# An antibody Fv against a shark and ray 3-keto-steroid reductase

The binder covers two helices of 3-keto-steroid reductase from Elasmobranchii, along with the loops that follow them. This surface mixes exposed leucines and a proline with glutamates and accessible backbone groups. Every structure and outcome here is a computed prediction, and none comes from an assay.

Target sequence: MAARRVVLVTGANSGIGLALCERILSEDNQIHLCMACRNMQKAEAAKSELLLTHPGADISLLKVDVGNVKSVIKAAEEIKQRYYSVIIMNIVNT

Starting Fv: VH: EVQLVQSGAEVKKPGESLKISCKGSGYPASKSSIGWVRQMPGKGLEWMGIIAFGNGLIRYSPSFQGQVTISADKSISTAYLQWSSLKASDTAMYYCARSTVEEHLKFFWGQGTLVTVSS VL: DIQMTQSPSSLSASVGDRVTITCRASQSIRNFLNWYQQKPGKAPKLLIYAASKLQSGVPSRFSGSGSGTDFTLTISSLQPEDFATYYCQQLYENPFTFGQGTKVEVK

A model of the two together, with the target as the first chain:
């Protein structure tokens, strides 16, 4: 059994970011998906939608305000503590 | 209570088109997904694919990709399974099954639609 | 695709018997496995979800166990209404494949 890779997607709760998350889960069932979002209510809704078609998906949420330097630093520290290796896919939603 | 009602039995000839339906009630369509399952006479269950109403995502089993079309109309909580040209080998019972955001590990089944394709 | 292999394909049993049905996945599916009961002419009915959790309204004589690749459905004391065909289904990854079924018949 291969070790799970971690994929971090920023801007993951809507639009292109959510579509990217779905595409990742459909192509690789051996990953841990971390959805980094500002709005946790929207993030929970997005996770629930993904689980309707990917019930076996391994998904966690991370609160990040990309416009706040302290928030970004804190999120980076949490990522380093949680994971041994991470592939980051950064989606900037405007 | 989750309820799924499927369209009635169909008798068709090879080459004809067909669209069968599965209507859900008792839960918001936008928070649901519908899977389709084939059971050929005397055989086991085969997963065909799934559609989520909220985002319109569709995933087909590889053996059914290109063989059928799964679609939905969220405004009437109805999912569809469609053939453009039926074959005799499409004769089977077709079930729909619903999953919801609160119970995404479960599927609850409709009553089935018998499709018979013969000359 | 993940292959699900049920054993046995059929069995004969008497009321009161302990019945054990197994399901093996071709790769780990963790605990993403459901068990269904199907009677002739009827839709499948959910019995067990997440490998071991009993669905509401299902008698406690039904139980599920296992994780990874090997799973078991047990009926502790078979009742007349339990003669049916049983299927496992993995929900770990699309397509959500079923086992081939196990028919439980009266002896």
């Amino acid at each position: 059994m291969a070790a799970r890779r971690v994929v971090l997607v920023t801007g993951a709760n809507s639009g292109i970011g959510l579509a990217l998350c779905e595409r990742i889960l459909s192509e690789d069932n051996q990953i841990h998906l971390c959805m980094a979002c500002r709005n946790m209510q929207k993030a929970e809704a997005a996770k629930s939608e993904l689980l309707l078609t990917h019930p076996g998906a391994d998904i966690s949420l991370l609160k990040v305000d990309v416009g706040n330097v302290k928030s970004v630093i804190k999120a980076a520290e949490e990522i380093k503590q949680r994971y041994y290796s991470v592939i980051i896919m950064n989606i900037v939603n405007t | 209570e989750v309820q799924l009602v499927q369209s009635g039995a169909e008798v068709k000839k090879p080459g004809e088109s067909l669209k069968i339906s599965c209507k859900g009630s008792g839960y918001p369509a936008s928070k649901s997904s519908i899977g389709w399952v084939r059971q050929m006479p005397g055989k086991g269950l085969e997963w065909m694919g799934i559609i989520a109403f909220g985002n319109g995502l569709i995933r087909y089993s590889p053996s059914f990709q290109g063989q059928v079309t799964i679609s939905a109309d969220k405004s009437i909580s109805t999912a569809y399974l469609q053939w453009s040209s039926l074959k005799a080998s499409d004769t089977a019972m077709y079930y729909c099954a619903r999953s919801t955001v609160e119970e995404h590990l479960k599927f609850f089944w409709g009553q089935g639609t018998l499709v018979t394709v013969s000359s | 695709d993940i292959q699900m292999t049920q054993s046995p394909s059929s069995l004969s049993a008497s009321v009161g018997d302990r019945v054990t049905i197994t399901c093996r996945a071709s790769q780990s599916i963790r605990n993403f496995l459901n068990w269904y009961q199907q009677k002739p002419g009827k839709a499948p009915k959910l019995l067990i979800y997440a490998a071991s959790k009993l669905q509401s309204g299902v008698p406690s004589r039904f139980s599920g166990s296992g994780s990874g690749t090997d799973f078991t459905l047990t009926i502790s004391s078979l009742q007349p209404e339990d003669f049916a065909t049983y299927y496992c289904q993995q929900l770990y990854e699309n397509p959500f494949t079923f086992g081939q079924g196990t028919k439980v018949e009266v002896k």

HC and LC mark the binder's heavy and light chains, each numbered sequentially, and unprefixed residues are the target's. Each candidate is built on the best design so far, the incumbent.

## Candidate 1

HC H to Q at position 104 replaces a ring lying against L51 and P55. The LC takes L to T at 91, E to T at 93 and F to L at 96. LC L91 and LC F96 touch P55, LC L91 also bonds to G56 through the backbone, and LC E93 hydrogen-bonds to N29.

This variant should bind far less tightly than the incumbent. It cannot be placed reliably, perhaps because so much of the cover around P55 changes at once.

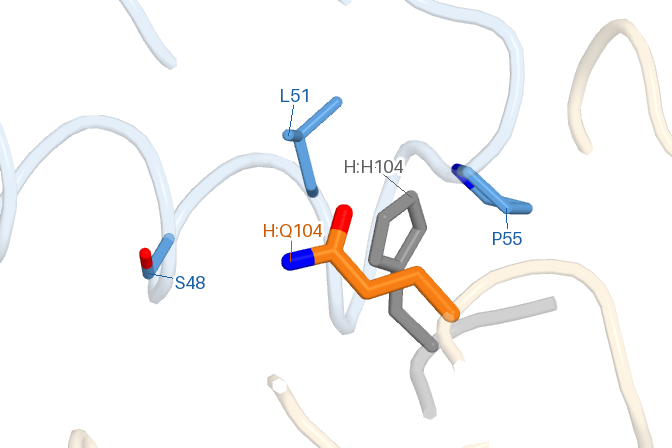
HC H to Q at 104 near S48, L51 and P55, with the old side chain gray, the new one orange and target residues blue. Dashes in these pictures mark polar contacts in a single prediction; the discussion ignores those that don't recur across predictions.

## Candidate 2

The replacements are HC S to Q at position 33, HC L to S at 57, LC R to Y at 30 and LC Y to H at 92. HC S33 bonds to the L52 backbone, HC L57 rests on E22 and T53, LC R30 grazes G56, and LC Y92 bonds to N29 and Q30.

The bottom line is much poorer predicted binding, with no dependable pose. Shrinking HC L57 and LC Y92 may give up useful surface.

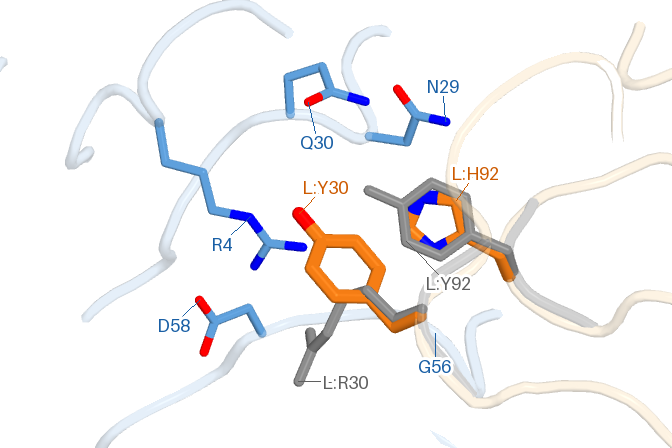
LC Y to H at 92 and R to Y at 30, laid onto the earlier pose near N29, Q30 and G56.

## Candidate 3

The HC takes S to I at position 32, V to L at 101 and H to I at 104, and the LC takes S to W at 28. HC S32 brushes L52, HC V101 meets S48 and L52, HC H104 meets L51 and P55, and LC S28 has no steady partner.

Relative to the incumbent, the set is predicted to strongly disfavor complex formation. No clear pose emerges, so the contacts cannot identify a cause.

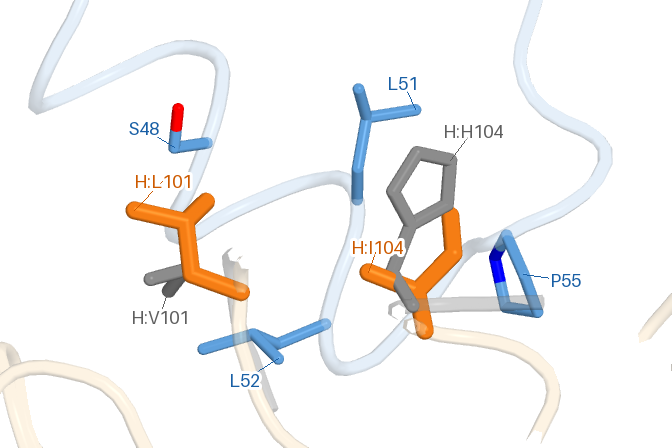
HC H to I at 104 and V to L at 101 beside S48, L51, L52 and P55.

## Candidate 4

HC N to R at position 55 replaces a residue that just reaches E49. LC F to Y at 32 alters a ring lying on P55 and G56.

Predicted affinity stays about where it was, and the incumbent stands. HC R55 lies along L18 and E49, bonding to E49 through its backbone, while LC Y32 keeps the ring's contacts. HC L57 loses T53, which may offset the gain.

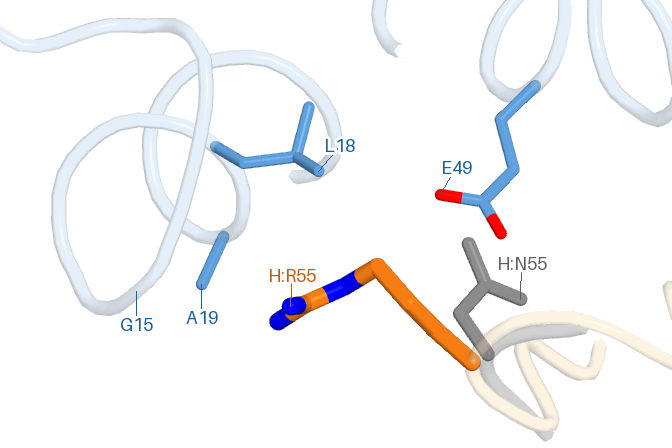
HC N to R at 55 among G15, L18, A19 and E49.

## Candidate 5

HC H to M at position 104 and LC F to W at 32 both border P55. The old residues also touch L51 and G56, respectively.

Modelled binding is sharply diminished, and the pose is uncertain. Tryptophan may be too broad for this loop, though the methionine could also be responsible.

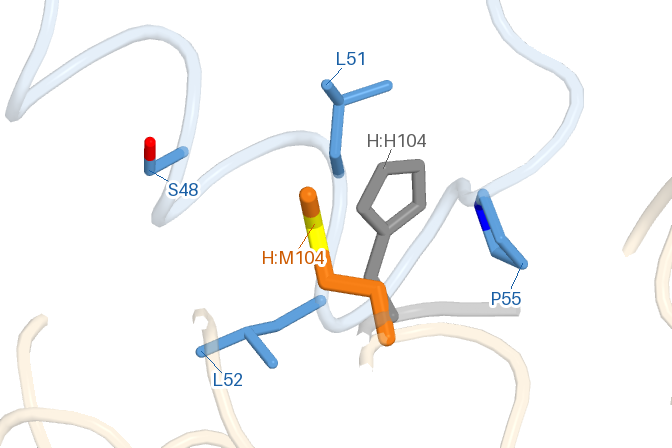
HC H to M at 104 facing S48, L51, L52 and P55.

## Candidate 6

HC S to R at position 99 and HC T to I at 100 replace residues that only skim L52.

The variant should bind far more weakly than the incumbent, and it finds no convincing placement. A long, charged arginine at the base of CDR-H3 could crowd the loop, but it is not tested alone.

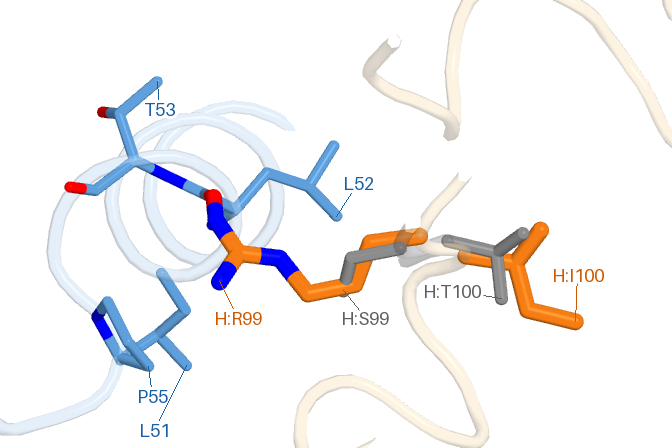
HC S to R at 99 and T to I at 100 near L51, L52, T53 and P55.

## Candidate 7

The HC takes S to T at position 32, S to I at 33 and S to L at 99, with LC Y to H at 92. The serines sit by L52, HC S33 bonding to its backbone, and LC Y92 engages N29 and Q30.

The prediction comes down to much poorer binding, without a trustworthy pose. As in candidate 2, HC 33 grows and LC 92 becomes histidine, so both are suspects.

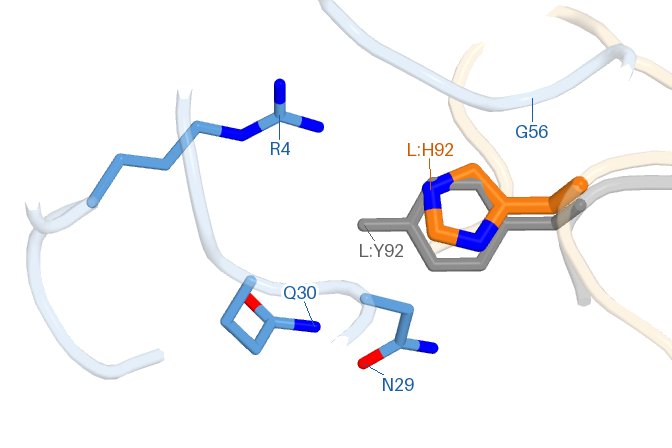
LC Y to H at 92, superposed on the earlier pose beside N29, Q30 and G56.

## Candidate 8

HC R to S at position 59 removes a side chain that forms a salt bridge with E22 and a hydrogen bond with S26. LC F to Q at 32 replaces the ring on P55 and G56.

Against the incumbent, the pair seems to strongly disfavor the modelled complex, which has no settled geometry. Serine cannot supply the charge or reach, and glutamine offers proline no aromatic face, so either could matter.

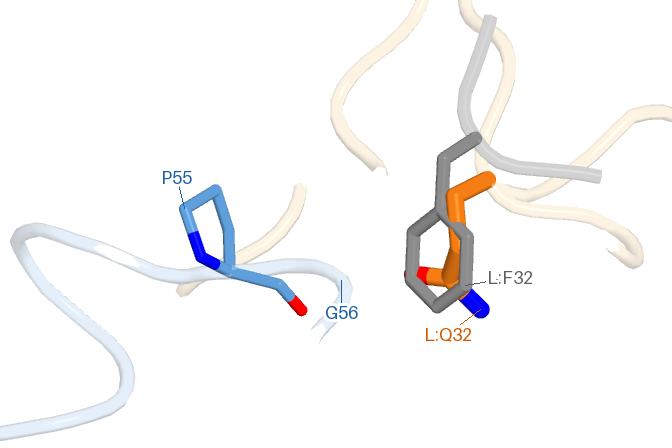
LC F to Q at 32 next to P55 and G56.

## Candidate 9

Here the HC has T to V at position 100 and H to L at 104, and the LC has S to K at 28 and E to D at 93. HC T100 grazes L52, HC H104 touches L51 and P55, LC S28 lacks a steady contact, and LC E93 bonds to N29.

Computed affinity is essentially unchanged, so nothing is kept. HC L104 settles on L51 and L52, and LC D93 retains the N29 bond. HC L105 gains P55 while LC L91 loses it and HC L57 leaves T53, which looks like an even trade.

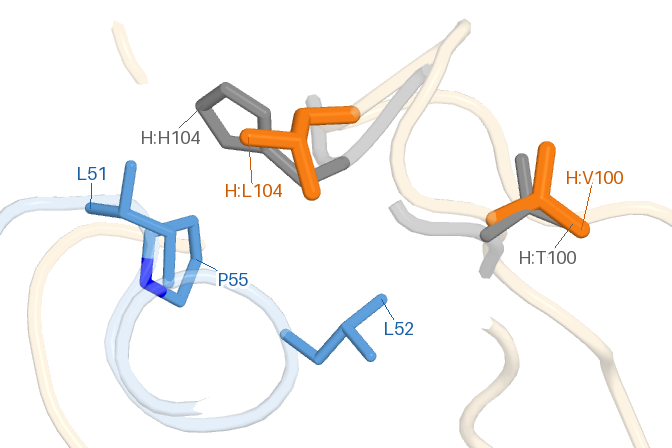
HC H to L at 104 and T to V at 100 by L51, L52 and P55.

## Candidate 10

The HC takes S to Q at position 32, A to S at 52 and N to R at 55, where the old residues lightly touch L52, T53 and E49, respectively. LC I to V at 29 has no steady target contact to disturb.

Predicted binding is enhanced, and all four replacements pass into the new incumbent. HC R55 lies against L18 and E49. HC R59 trades its bonds to E22 and S26 for contacts with T53 and H54, and LC N94 loses its T53 bond. The arginine's added surface may help, but it brought no net gain in candidate 4, so it cannot take sole credit.

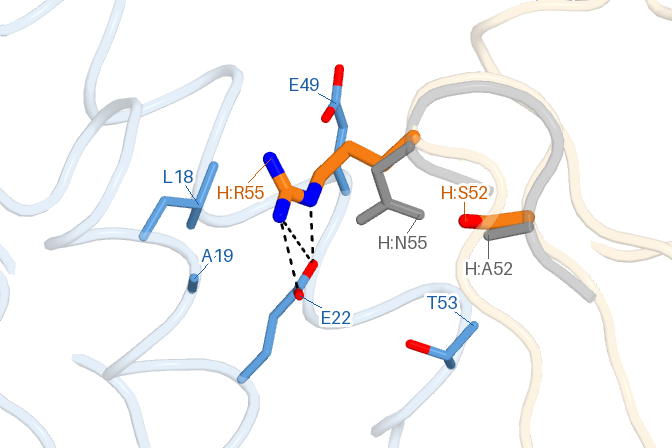
HC N to R at 55 and A to S at 52 amid L18, E22, E49 and T53.

## Candidate 11

HC H to I at position 104 replaces the ring on L51 and P55, and LC E to Y at 93 replaces a hydrogen-bond partner of N29.

This variant should bind more tightly than the incumbent, and it takes over with both replacements. LC Y93 spreads across S26, D28 and N29, bonding to the backbone of S26 and D28, and HC I104 keeps P55. HC S52, G54 and G56 close on E49, while HC R59 leaves T53 and H54. A neutral ring plausibly suits this acidic helix end better than glutamate, though neither replacement is isolated.

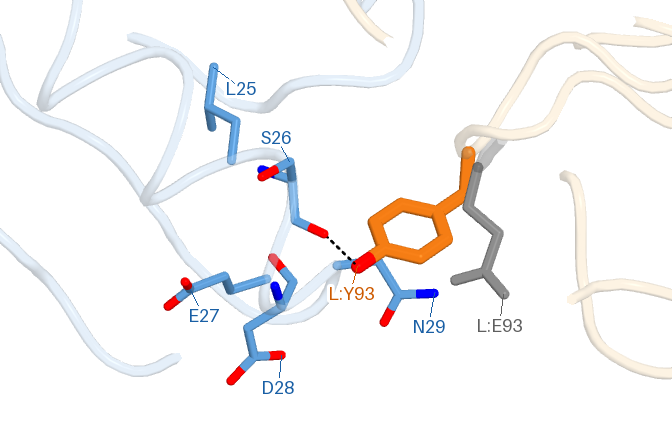
LC E to Y at 93 along S26, E27, D28 and N29.

## Candidate 12

The replacements are HC G to N at position 54, HC I to V at 104, HC L to I at 105 and LC F to L at 96. The glycine's backbone bonds to E49, and the others all contact P55.

The upshot is far poorer predicted binding. HC V104 reaches L51, L52 and P55, but HC I105 and LC L96 only graze the proline. HC 54 and HC G56 lose their backbone bonds to E49, and HC R59 its bridge to E22. HC R55 gains a salt bridge to E49, apparently too little compensation.

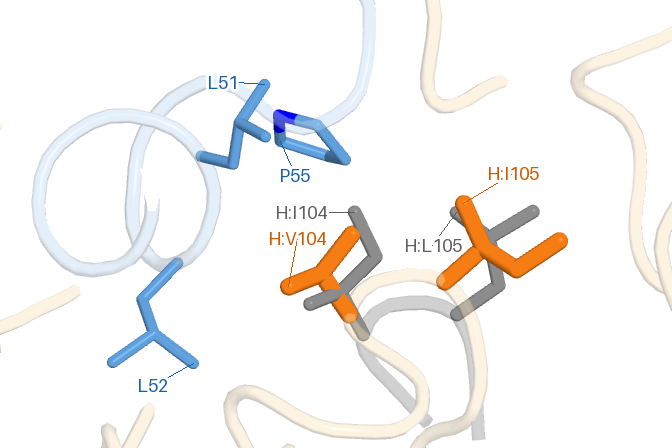
HC I to V at 104 and L to I at 105 around L51, L52 and P55.

## Candidate 13

LC F to Y at position 32 and LC L to Y at 91 both face P55 and G56, which the phenylalanine covers and the leucine now only brushes.

The pair seems to leave predicted complex formation unaffected, and the incumbent stays. Both tyrosines contact P55, and HC I104 gains L51 and L52. Contacts of HC R55, V101 and L105 slip away, so packing is probably just redistributed.

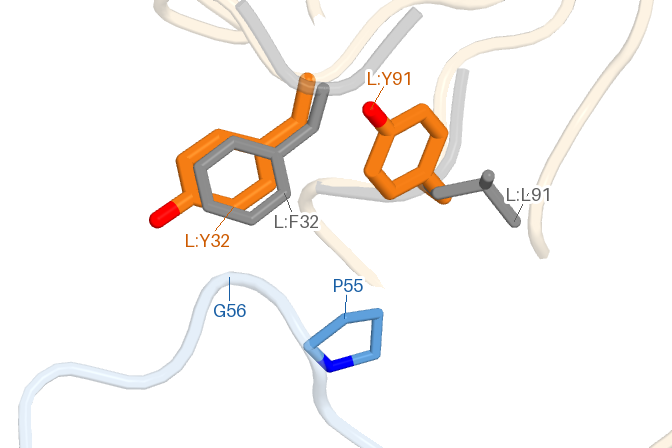
LC F to Y at 32 and L to Y at 91 against P55 and G56.

## Candidate 14

The HC takes I to F at position 51, G to V at 54 and R to M at 59, with LC Y to W at 92. HC I51 skims T53, HC G54 bonds to E49, HC R59 again holds E22 and S26, and LC Y92 lies on N29 and G56.

Expected affinity falls steeply, and no pose is credible. Methionine cannot form the salt bridge, and valine may strain the glycine turn.

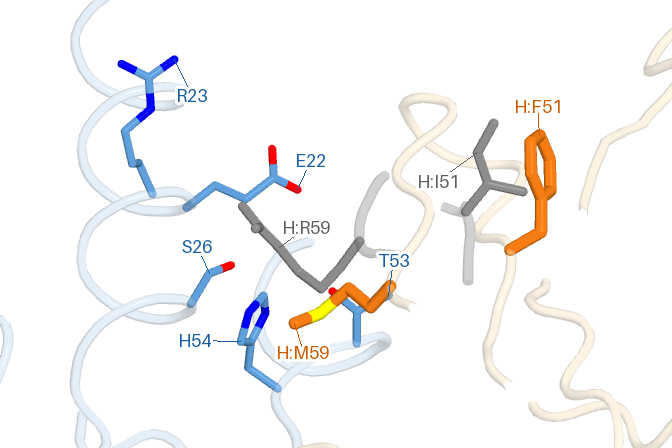
HC R to M at 59 and I to F at 51 near E22, S26, T53 and H54.

## Candidate 15

HC S to K at position 52 replaces a residue bonded to E49 and touching L52. LC Y to F at 93 alters the residue bonded to the S26 and D28 backbone.

Predicted binding is greatly diminished, with no reliable placement. Lysine may not fit beside E49 despite its complementary charge, and phenylalanine lacks the hydroxyl that probably anchors the tyrosine.

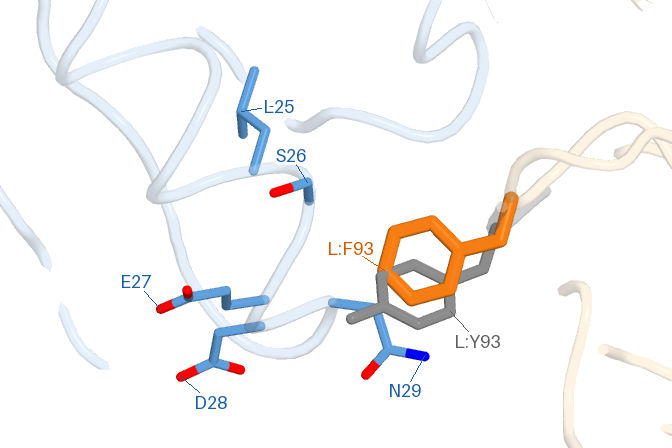
LC Y to F at 93 beside S26, D28 and N29.

## Candidate 16

The HC takes R to D at position 55, L to E at 57 and I to S at 104, with LC Y to P at 92. HC R55 touches N13, L18 and E49, and HC L57 nestles among L18, E22, E49 and L50. HC I104 meets P55, and LC Y92 meets N29 and G56.

The variant should bind far less tightly than the incumbent, and its pose is unresolved. New carboxylates near E22 and E49 are likely repelled, and the other replacements shed packing surface.

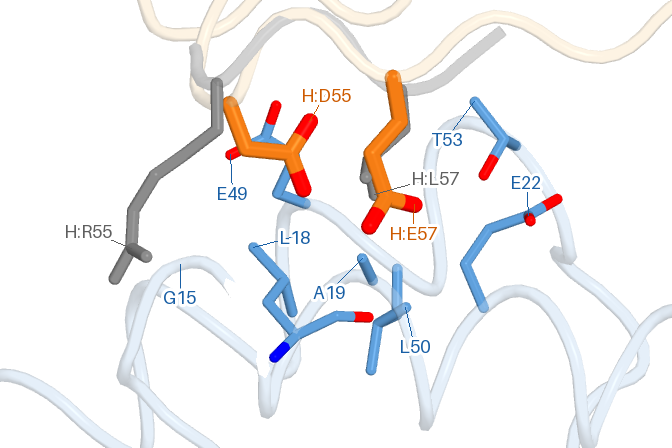
HC R to D at 55 and L to E at 57, laid onto the earlier pose among L18, E22, E49 and L50.

## What the target wants

Candidate 11 is the best design, predicted to bind far better than the start, with moderate confidence in its interface. It carries HC Q32, S52, R55 and I104, and LC V29 and Y93.

Final Fv: VH: EVQLVQSGAEVKKPGESLKISCKGSGYPASKQSIGWVRQMPGKGLEWMGIISFGRGLIRYSPSFQGQVTISADKSISTAYLQWSSLKASDTAMYYCARSTVEEILKFFWGQGTLVTVSS VL: DIQMTQSPSSLSASVGDRVTITCRASQSVRNFLNWYQQKPGKAPKLLIYAASKLQSGVPSRFSGSGSGTDFTLTISSLQPEDFATYYCQQLYYNPFTFGQGTKVEVK

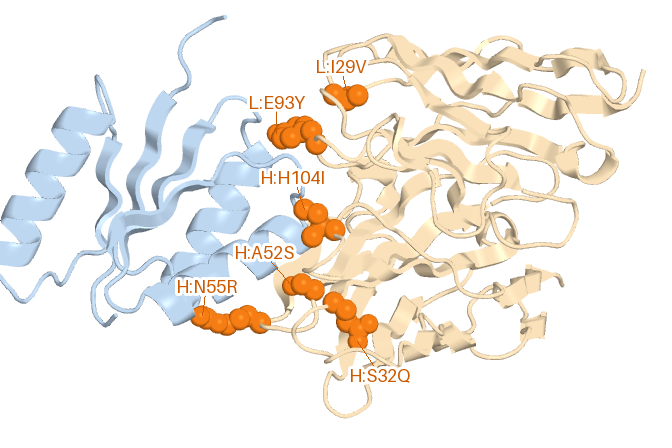
The final complex, target pale blue and binder pale orange, with side chains that differ from the start as orange spheres.

The predictions favor a compact CDR-H2 around E49, with serine at HC 52 and glycines at HC 54 and 56 offering hydrogen bonds. Arginine at HC 55 and leucine at HC 57 cover L18, and arginine at HC 59 pairs with E22.

Around L52 and P55, they favor a small residue at HC 33, aliphatic side chains at HC 101, 104 and 105, phenylalanine or tyrosine at LC 32, and phenylalanine at LC 96. Near N29 they favor tyrosines at LC 92 and 93.

The models argue against acids facing E22 and E49, bulk at HC 52, 54 or 99, loss of HC R59, and a thinner cover over P55. Because replacements always come in groups, each single-position preference remains an inference.